The starting design is a nanobody directed at a type II toxin-antitoxin system toxin of the PemK/MazF family, which it meets with its CDR loops and part of its framework. Every structure and every effect on binding described here is computed rather than measured.

Target sequence: MRRGEIWWADLPAPAGRRPVVVLSRNEAYVIRQLVTVAPVTTRIRRIPTEVSLGSDDGLPKACVVSLDTITTIPRQSLTQPIGPLSTEKLAEVERALRFALDQRGPGL

Starting nanobody: EVQLLESGGGEVQPGGSLRLSCAASGFNLGDEPMSWYRQAPGKQREWVSTINPGGSTNYAESVKGRFTISRDNAKNTLYLQMSSLRAEDTAVYYCATITTPRGDSDDGGFIVYWGQGTLVTVKP

Predicted complex (target, then binder):
Amino acid sequence: MRRGEIWWADLPAPAGRRPVVVLSRNEAYVIRQLVTVAPVTTRIRRIPTEVSLGSDDGLPKACVVSLDTITTIPRQSLTQPIGPLSTEKLAEVERALRFALDQRGPGL
Amino acid sequence: EVQLLESGGGEVQPGGSLRLSCAASGFNLGDEPMSWYRQAPGKQREWVSTINPGGSTNYAESVKGRFTISRDNAKNTLYLQMSSLRAEDTAVYYCATITTPRGDSDDGGFIVYWGQGTLVTVKP
Repeated sequence: MRRGEIWWADLPAPAGRRPVVVLSRNEAYVIRQLVTVAPVTTRIRRIPTEVSLGSDDGLPKACVVSLDTITTIPRQSLTQPIGPLSTEKLAEVERALRFALDQRGPGL
Repeated sequence: EVQLLESGGGEVQPGGSLRLSCAASGFNLGDEPMSWYRQAPGKQREWVSTINPGGSTNYAESVKGRFTISRDNAKNTLYLQMSSLRAEDTAVYYCATITTPRGDSDDGGFIVYWGQGTLVTVKP
């Protein structure tokens, strides 16, 4: 698994089983047993930390990845690959993630 | 109501080629992302390739340059052209599509529909 890949994941309630976008750098997957992910959801709130996922991302229409609800989970909670984000969408995700972190100020 | 049926598997020599088909019913294949997955004995199911409604395609690194995903929307059929086959390509191949249950329910989650699979065996 690599940054920008979409996987099925078993997340704690209430999120539960759903697609996630992997955010961790590829080096971390080799060394650590943890992965940082952002959930995919059909609940669209129209906020700057959401990125719309479209027909080119291997996911149904009308869903978003939420960058303000990122979490770190065990690698084994990633159960099945779905596929990569498009290059353009990965760039959007990276911008939204930087926005989310800068709003919180230094340190997260 | 959503049904996916794979065919075209069989035995092939290393370096050989096969074309897999996946007949879809209960939905318009051209309106949904369509994927191939495979599962080798004793291993987790892995993603192989996706073709999106807009026509863009993506491949797992292990098959890039050797496999080609395509579709025929008039026949409602997905294809996987496999070339330069290797022993590690031996697996049951599944077609799949991911959707949301019950349409526009508020965050009702996601579901995947799977075909029954077709076996590809690349002789050692």

Numbering runs sequentially along each chain, without an antibody scheme. In CDR3, I98, F110 and V112 gather around target W8, T100 rests on target P60, and D106 and D107 form salt bridges with target R43 and R18, respectively. CDR1 and CDR2 cover target S55 to L59, while framework Y37, W47 and W114 lie along the target strand from Q80 to P84. Each mutant is built on, and compared with, the best design so far, the incumbent.

The first mutant, T100E, ranks far worse. The threonine lay against target P60, and with the longer, charged glutamate the nanobody cannot be placed reliably, so no new contacts are available to explain the loss.

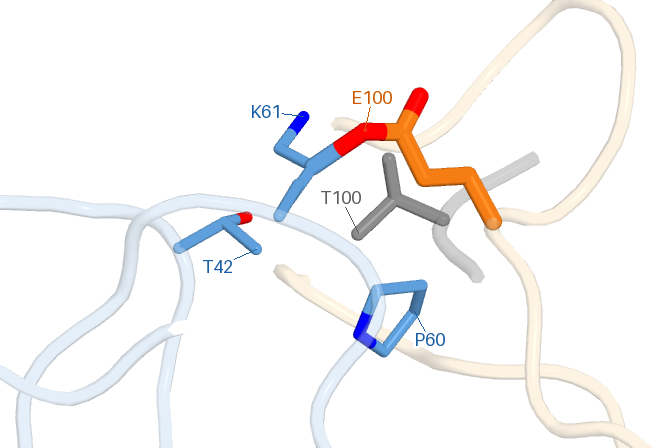
T100E near target T42, P60 and K61, with the old side chain gray, the new one orange and target residues blue. Only one of the repeated predictions is pictured each time, with dashes for its possible hydrogen bonds; the text follows the consensus of the predictions, so the two can differ.

P53Y+T99P+D107K+V112T comes out behind in the prediction. Y53 adds contact with target K61, P99 reaches target W8, P19 and I82, and T112 stays on W8. K107, however, gives up the aspartate's salt bridge to target R18 and its hydrogen bonds to T41 and T42. Reversing a charge beside arginines is a plausible cause, though it is not tested alone.

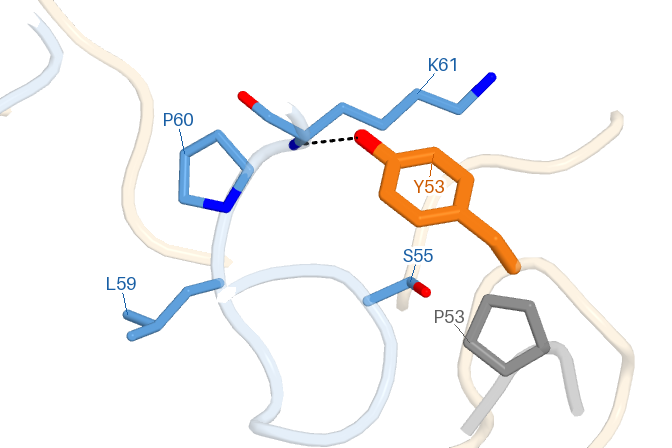
P53Y beside target S55, L59, P60 and K61.

T99L+D106F+F110I+V112T is predicted to be very harmful, and yields no dependable binding geometry. It removes the acid paired with target R43 and the aromatic ring lodged among target W8, P19 and P60. Either loss could matter, as could the accompanying mutations.

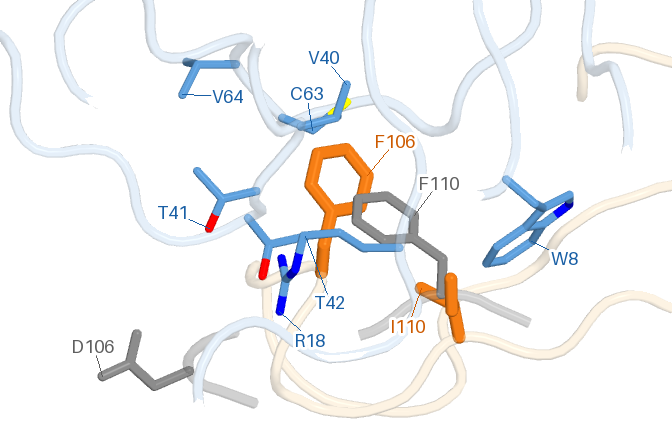
D106F and F110I, overlaid on the incumbent's pose, with target W8, R18, T42 and their neighbours.

P33S+N58L+I98Y+D107Q falls far behind in the prediction, and its placement is uncertain. Tyrosine may be too bulky where I98 fitted against target W8, L59 and P60, and glutamine lacks the charge that D107 offered target R18.

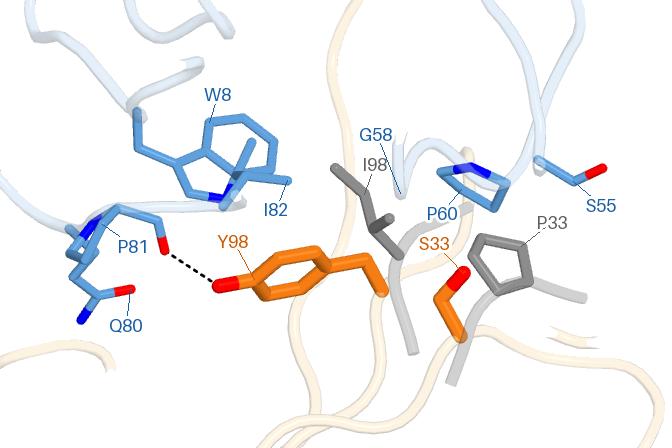
I98Y and P33S among target W8, S55, G58, P60 and I82.

P33Q+N52Q+I98F+D107Q also ranks far worse, again without a trustworthy model of the complex. It alters N52, which hydrogen-bonded to the backbone of target D56 and G58. The aromatic residue at 98 and glutamine at 107 recur from the previous mutant, making them suspects without isolating either.

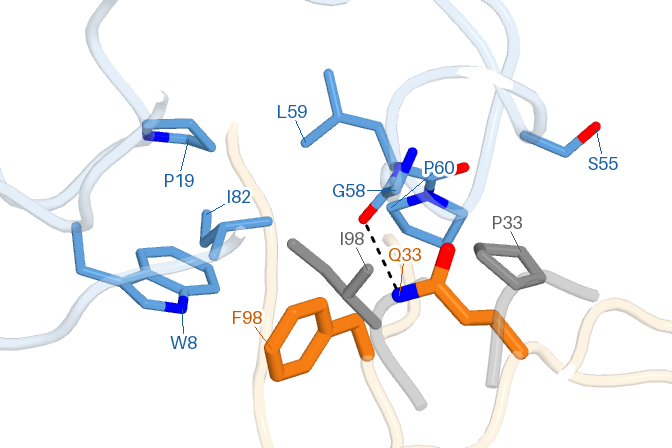
I98F and P33Q with target W8, S55, G58, L59 and P60.

With V112D, the modelled interface improves greatly. Aspartate keeps the valine's contact with target W8 and adds a salt bridge to target R17, suggesting that the valine left a nearby positive charge unanswered. The backbone of binder G108 also gains hydrogen bonds to target R18 and T42. This mutant becomes the incumbent.

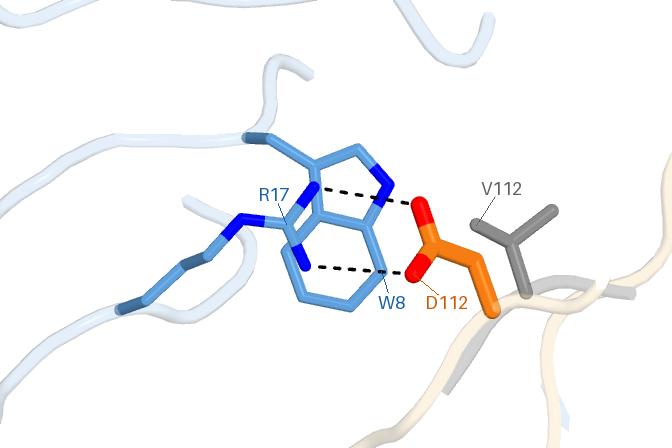
V112D next to target W8 and R17.

P33V+N58R+T100D+G108D comes out ahead in the prediction. D100 trades contact with target P60 for a salt bridge to target K61. Where G108 offered only backbone, D108 pairs with the charge of target R18 and hydrogen-bonds to T42. Binder R58 reaches the backbone of target D56 and P84, and V33 sits against target S55 and G58. Matching acids to basic residues probably helps, although the credit cannot be divided. The contrast with T100E could reflect aspartate's shorter reach or the changed surroundings. All four mutations join V112D in the new incumbent.

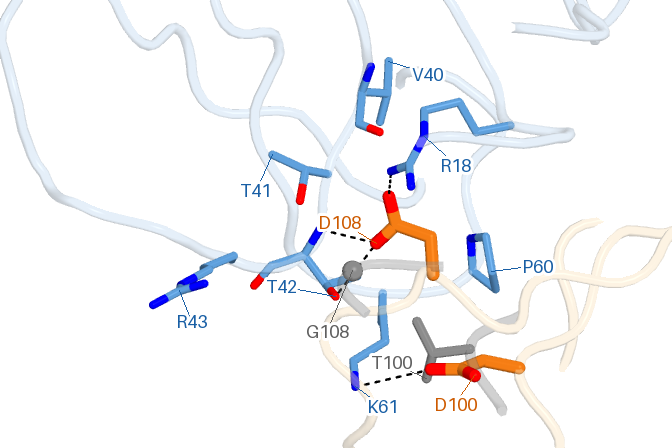
G108D and T100D with target R18, T41, T42, P60 and K61.

S56D+T99A+G103A+D112P ranks worse. Proline still touches target W8 but cannot pair with R17, and the new aspartate at binder position 56 lies close to the target's own D56. Lost attraction and added repulsion may together outweigh a new hydrogen bond from the A103 backbone to target K61.

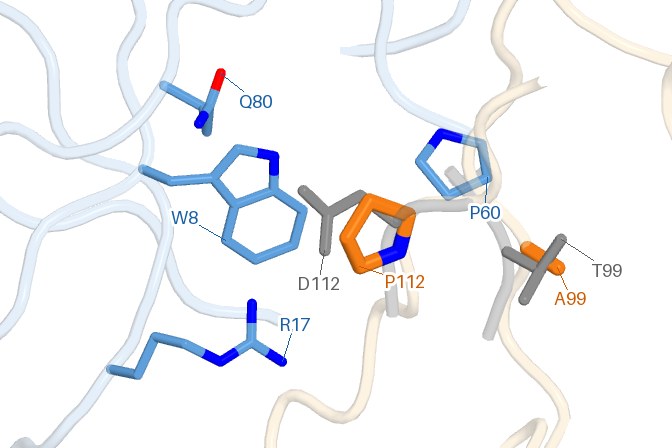
D112P and T99A with target W8, R17, P60 and Q80.

D106G is predicted to be harmless but no better, so the incumbent stays. The salt bridge to target R43 disappears at no evident cost. Ion pairs differ in worth, and this one may hardly repay the cost of displacing water from its charges.

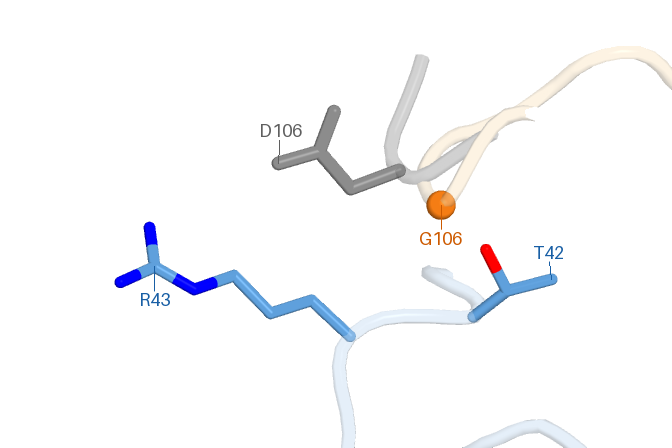
D106G beside target T42 and R43.

T99A ranks about level and is not kept. Threonine and alanine both merely graze target P60, which suggests that this mutation contributed little to the decline of S56D+T99A+G103A+D112P.

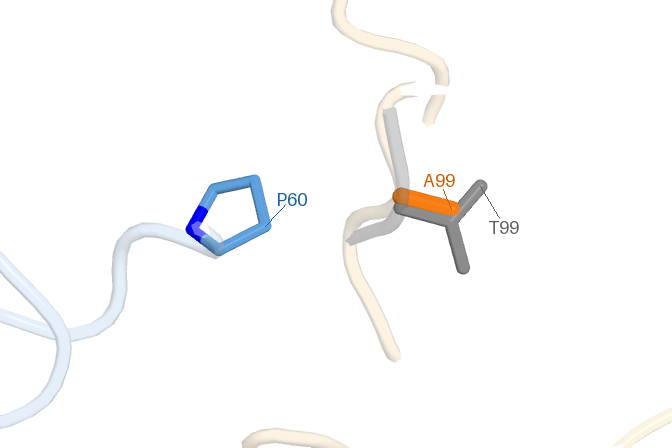
T99A near target P60.

The modelled interface deteriorates with D112T. Threonine hydrogen-bonds to target W8, but the salt bridge to R17 is gone and binder I98 loses its contact with W8. A neutral polar group apparently cannot stand in for the charge.

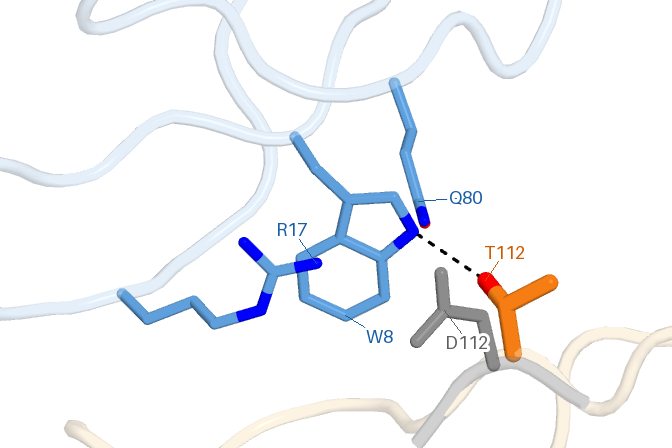
D112T with target W8, R17 and Q80.

E32Y leaves the prediction essentially unchanged and is not adopted. Neither side chain has a lasting contact with the target, which likely explains why so large a chemical change is tolerated.

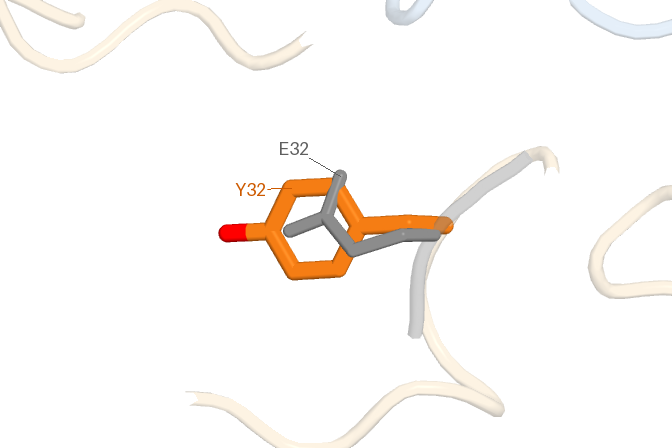
E32Y, with no target residue close enough to draw.

R58N+I98W+D104Y+I111F comes out far behind in the prediction, with no reliable placement. In the incumbent, D104 and I111 only brush the target, whereas R58 bonds to its backbone and I98 fits among target W8, P60 and I82. Crowding by an aromatic ring at 98 is again plausible but unproven.

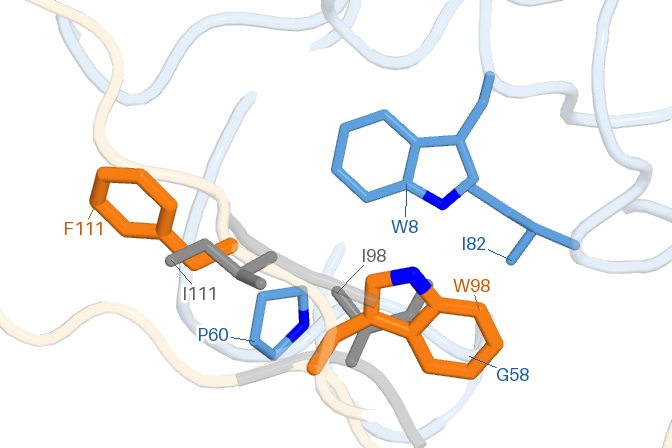
I98W and I111F among target W8, G58, P60 and I82.

D112L is predicted to be strongly harmful. Leucine lies against target Q80 instead of engaging W8 and R17, and binder I98 also parts from W8. With valine and threonine likewise inferior to aspartate here, the position appears to need negative charge more than hydrophobic surface.

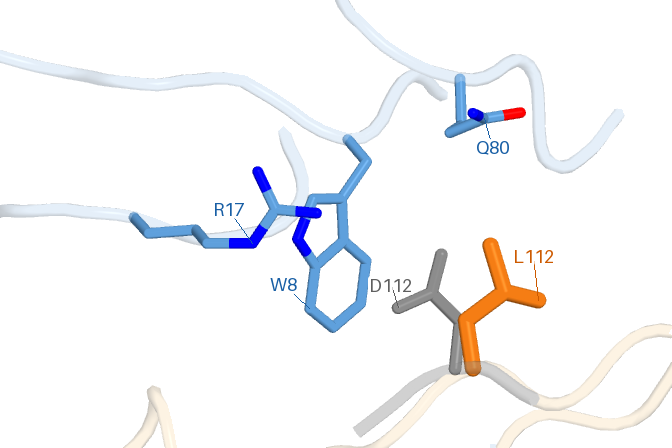
D112L with target W8, R17 and Q80.

With I98L+D106T+D108R+D112G, the modelled interface deteriorates sharply. L98 retains the isoleucine's packing partners, but the salt bridges to target R17, R18 and R43 vanish, and R108 brings positive charge near R17 and R18. Since D106 proved dispensable alone, the mutations at 108 and 112 are the likelier causes.

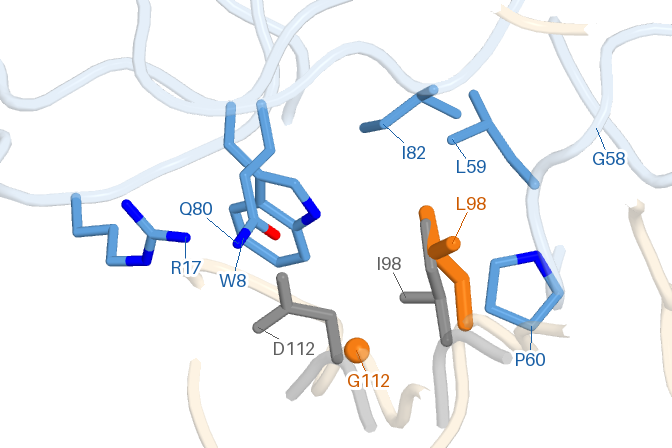
I98L and D112G with target W8, R17, P60 and I82.

G103N+D104M+F110T+I111L ranks far worse. Positions 103, 104 and 111 have little contact before or after. F110, by contrast, spanned target W8, P19, T42, P60 and K61, and threonine reaches only W8 and P60. An underfilled site is the simplest reading, though the mutation is not isolated.

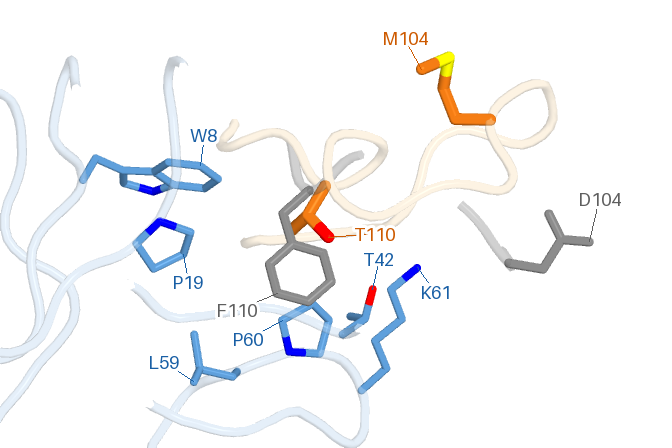
F110T and D104M with target W8, P19, T42, P60 and K61.

G109I comes out even in the prediction and is not retained. Neither residue engages the target steadily, and a new contact between binder D100 and target P60 brings no clear benefit.

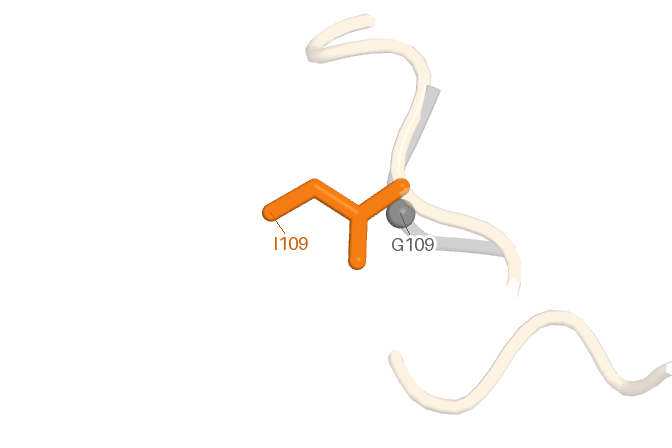
G109I, with no target residue within drawing distance.

The best design overall is therefore P33V+N58R+T100D+G108D+V112D, which ranks far better than the start and has a confidently modelled interface.

Final nanobody: EVQLLESGGGEVQPGGSLRLSCAASGFNLGDEVMSWYRQAPGKQREWVSTINPGGSTRYAESVKGRFTISRDNAKNTLYLQMSSLRAEDTAVYYCATITDPRGDSDDDGFIDYWGQGTLVTVKP

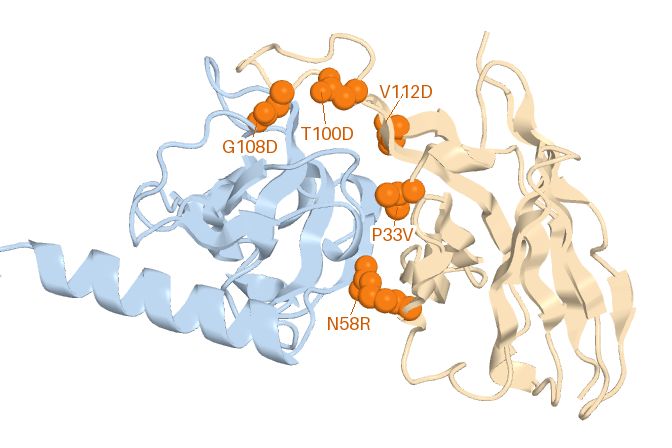
The final complex, with the target pale blue, the binder pale orange and side chains that differ from the start as orange spheres.

Against this target, the predictions favor a CDR3 with a hydrophobic centre bordered by short acidic side chains. The firmest preference is aspartate at 112, facing target R17. Aspartates at 108 and 100, facing target R18 and K61, are supported as a group with binder V33 and R58. At the centre, the favored designs keep phenylalanine at 110 and isoleucine at 98 against target W8 and P60, while framework Y37, W47 and W114, never varied, cover the target strand from Q80 to P84.

Binder positions 32, 99, 106 and 109 each tolerate the single substitution tried. The clearest thing to avoid is losing the acid at 112. Combined mutants also argue, less directly, against an aromatic ring at 98, a smaller residue at 110, positive charge at 107 or 108, and an acid beside target D56. Even charge matching needs care, since glutamate at 100 is predicted to be very harmful in the starting design.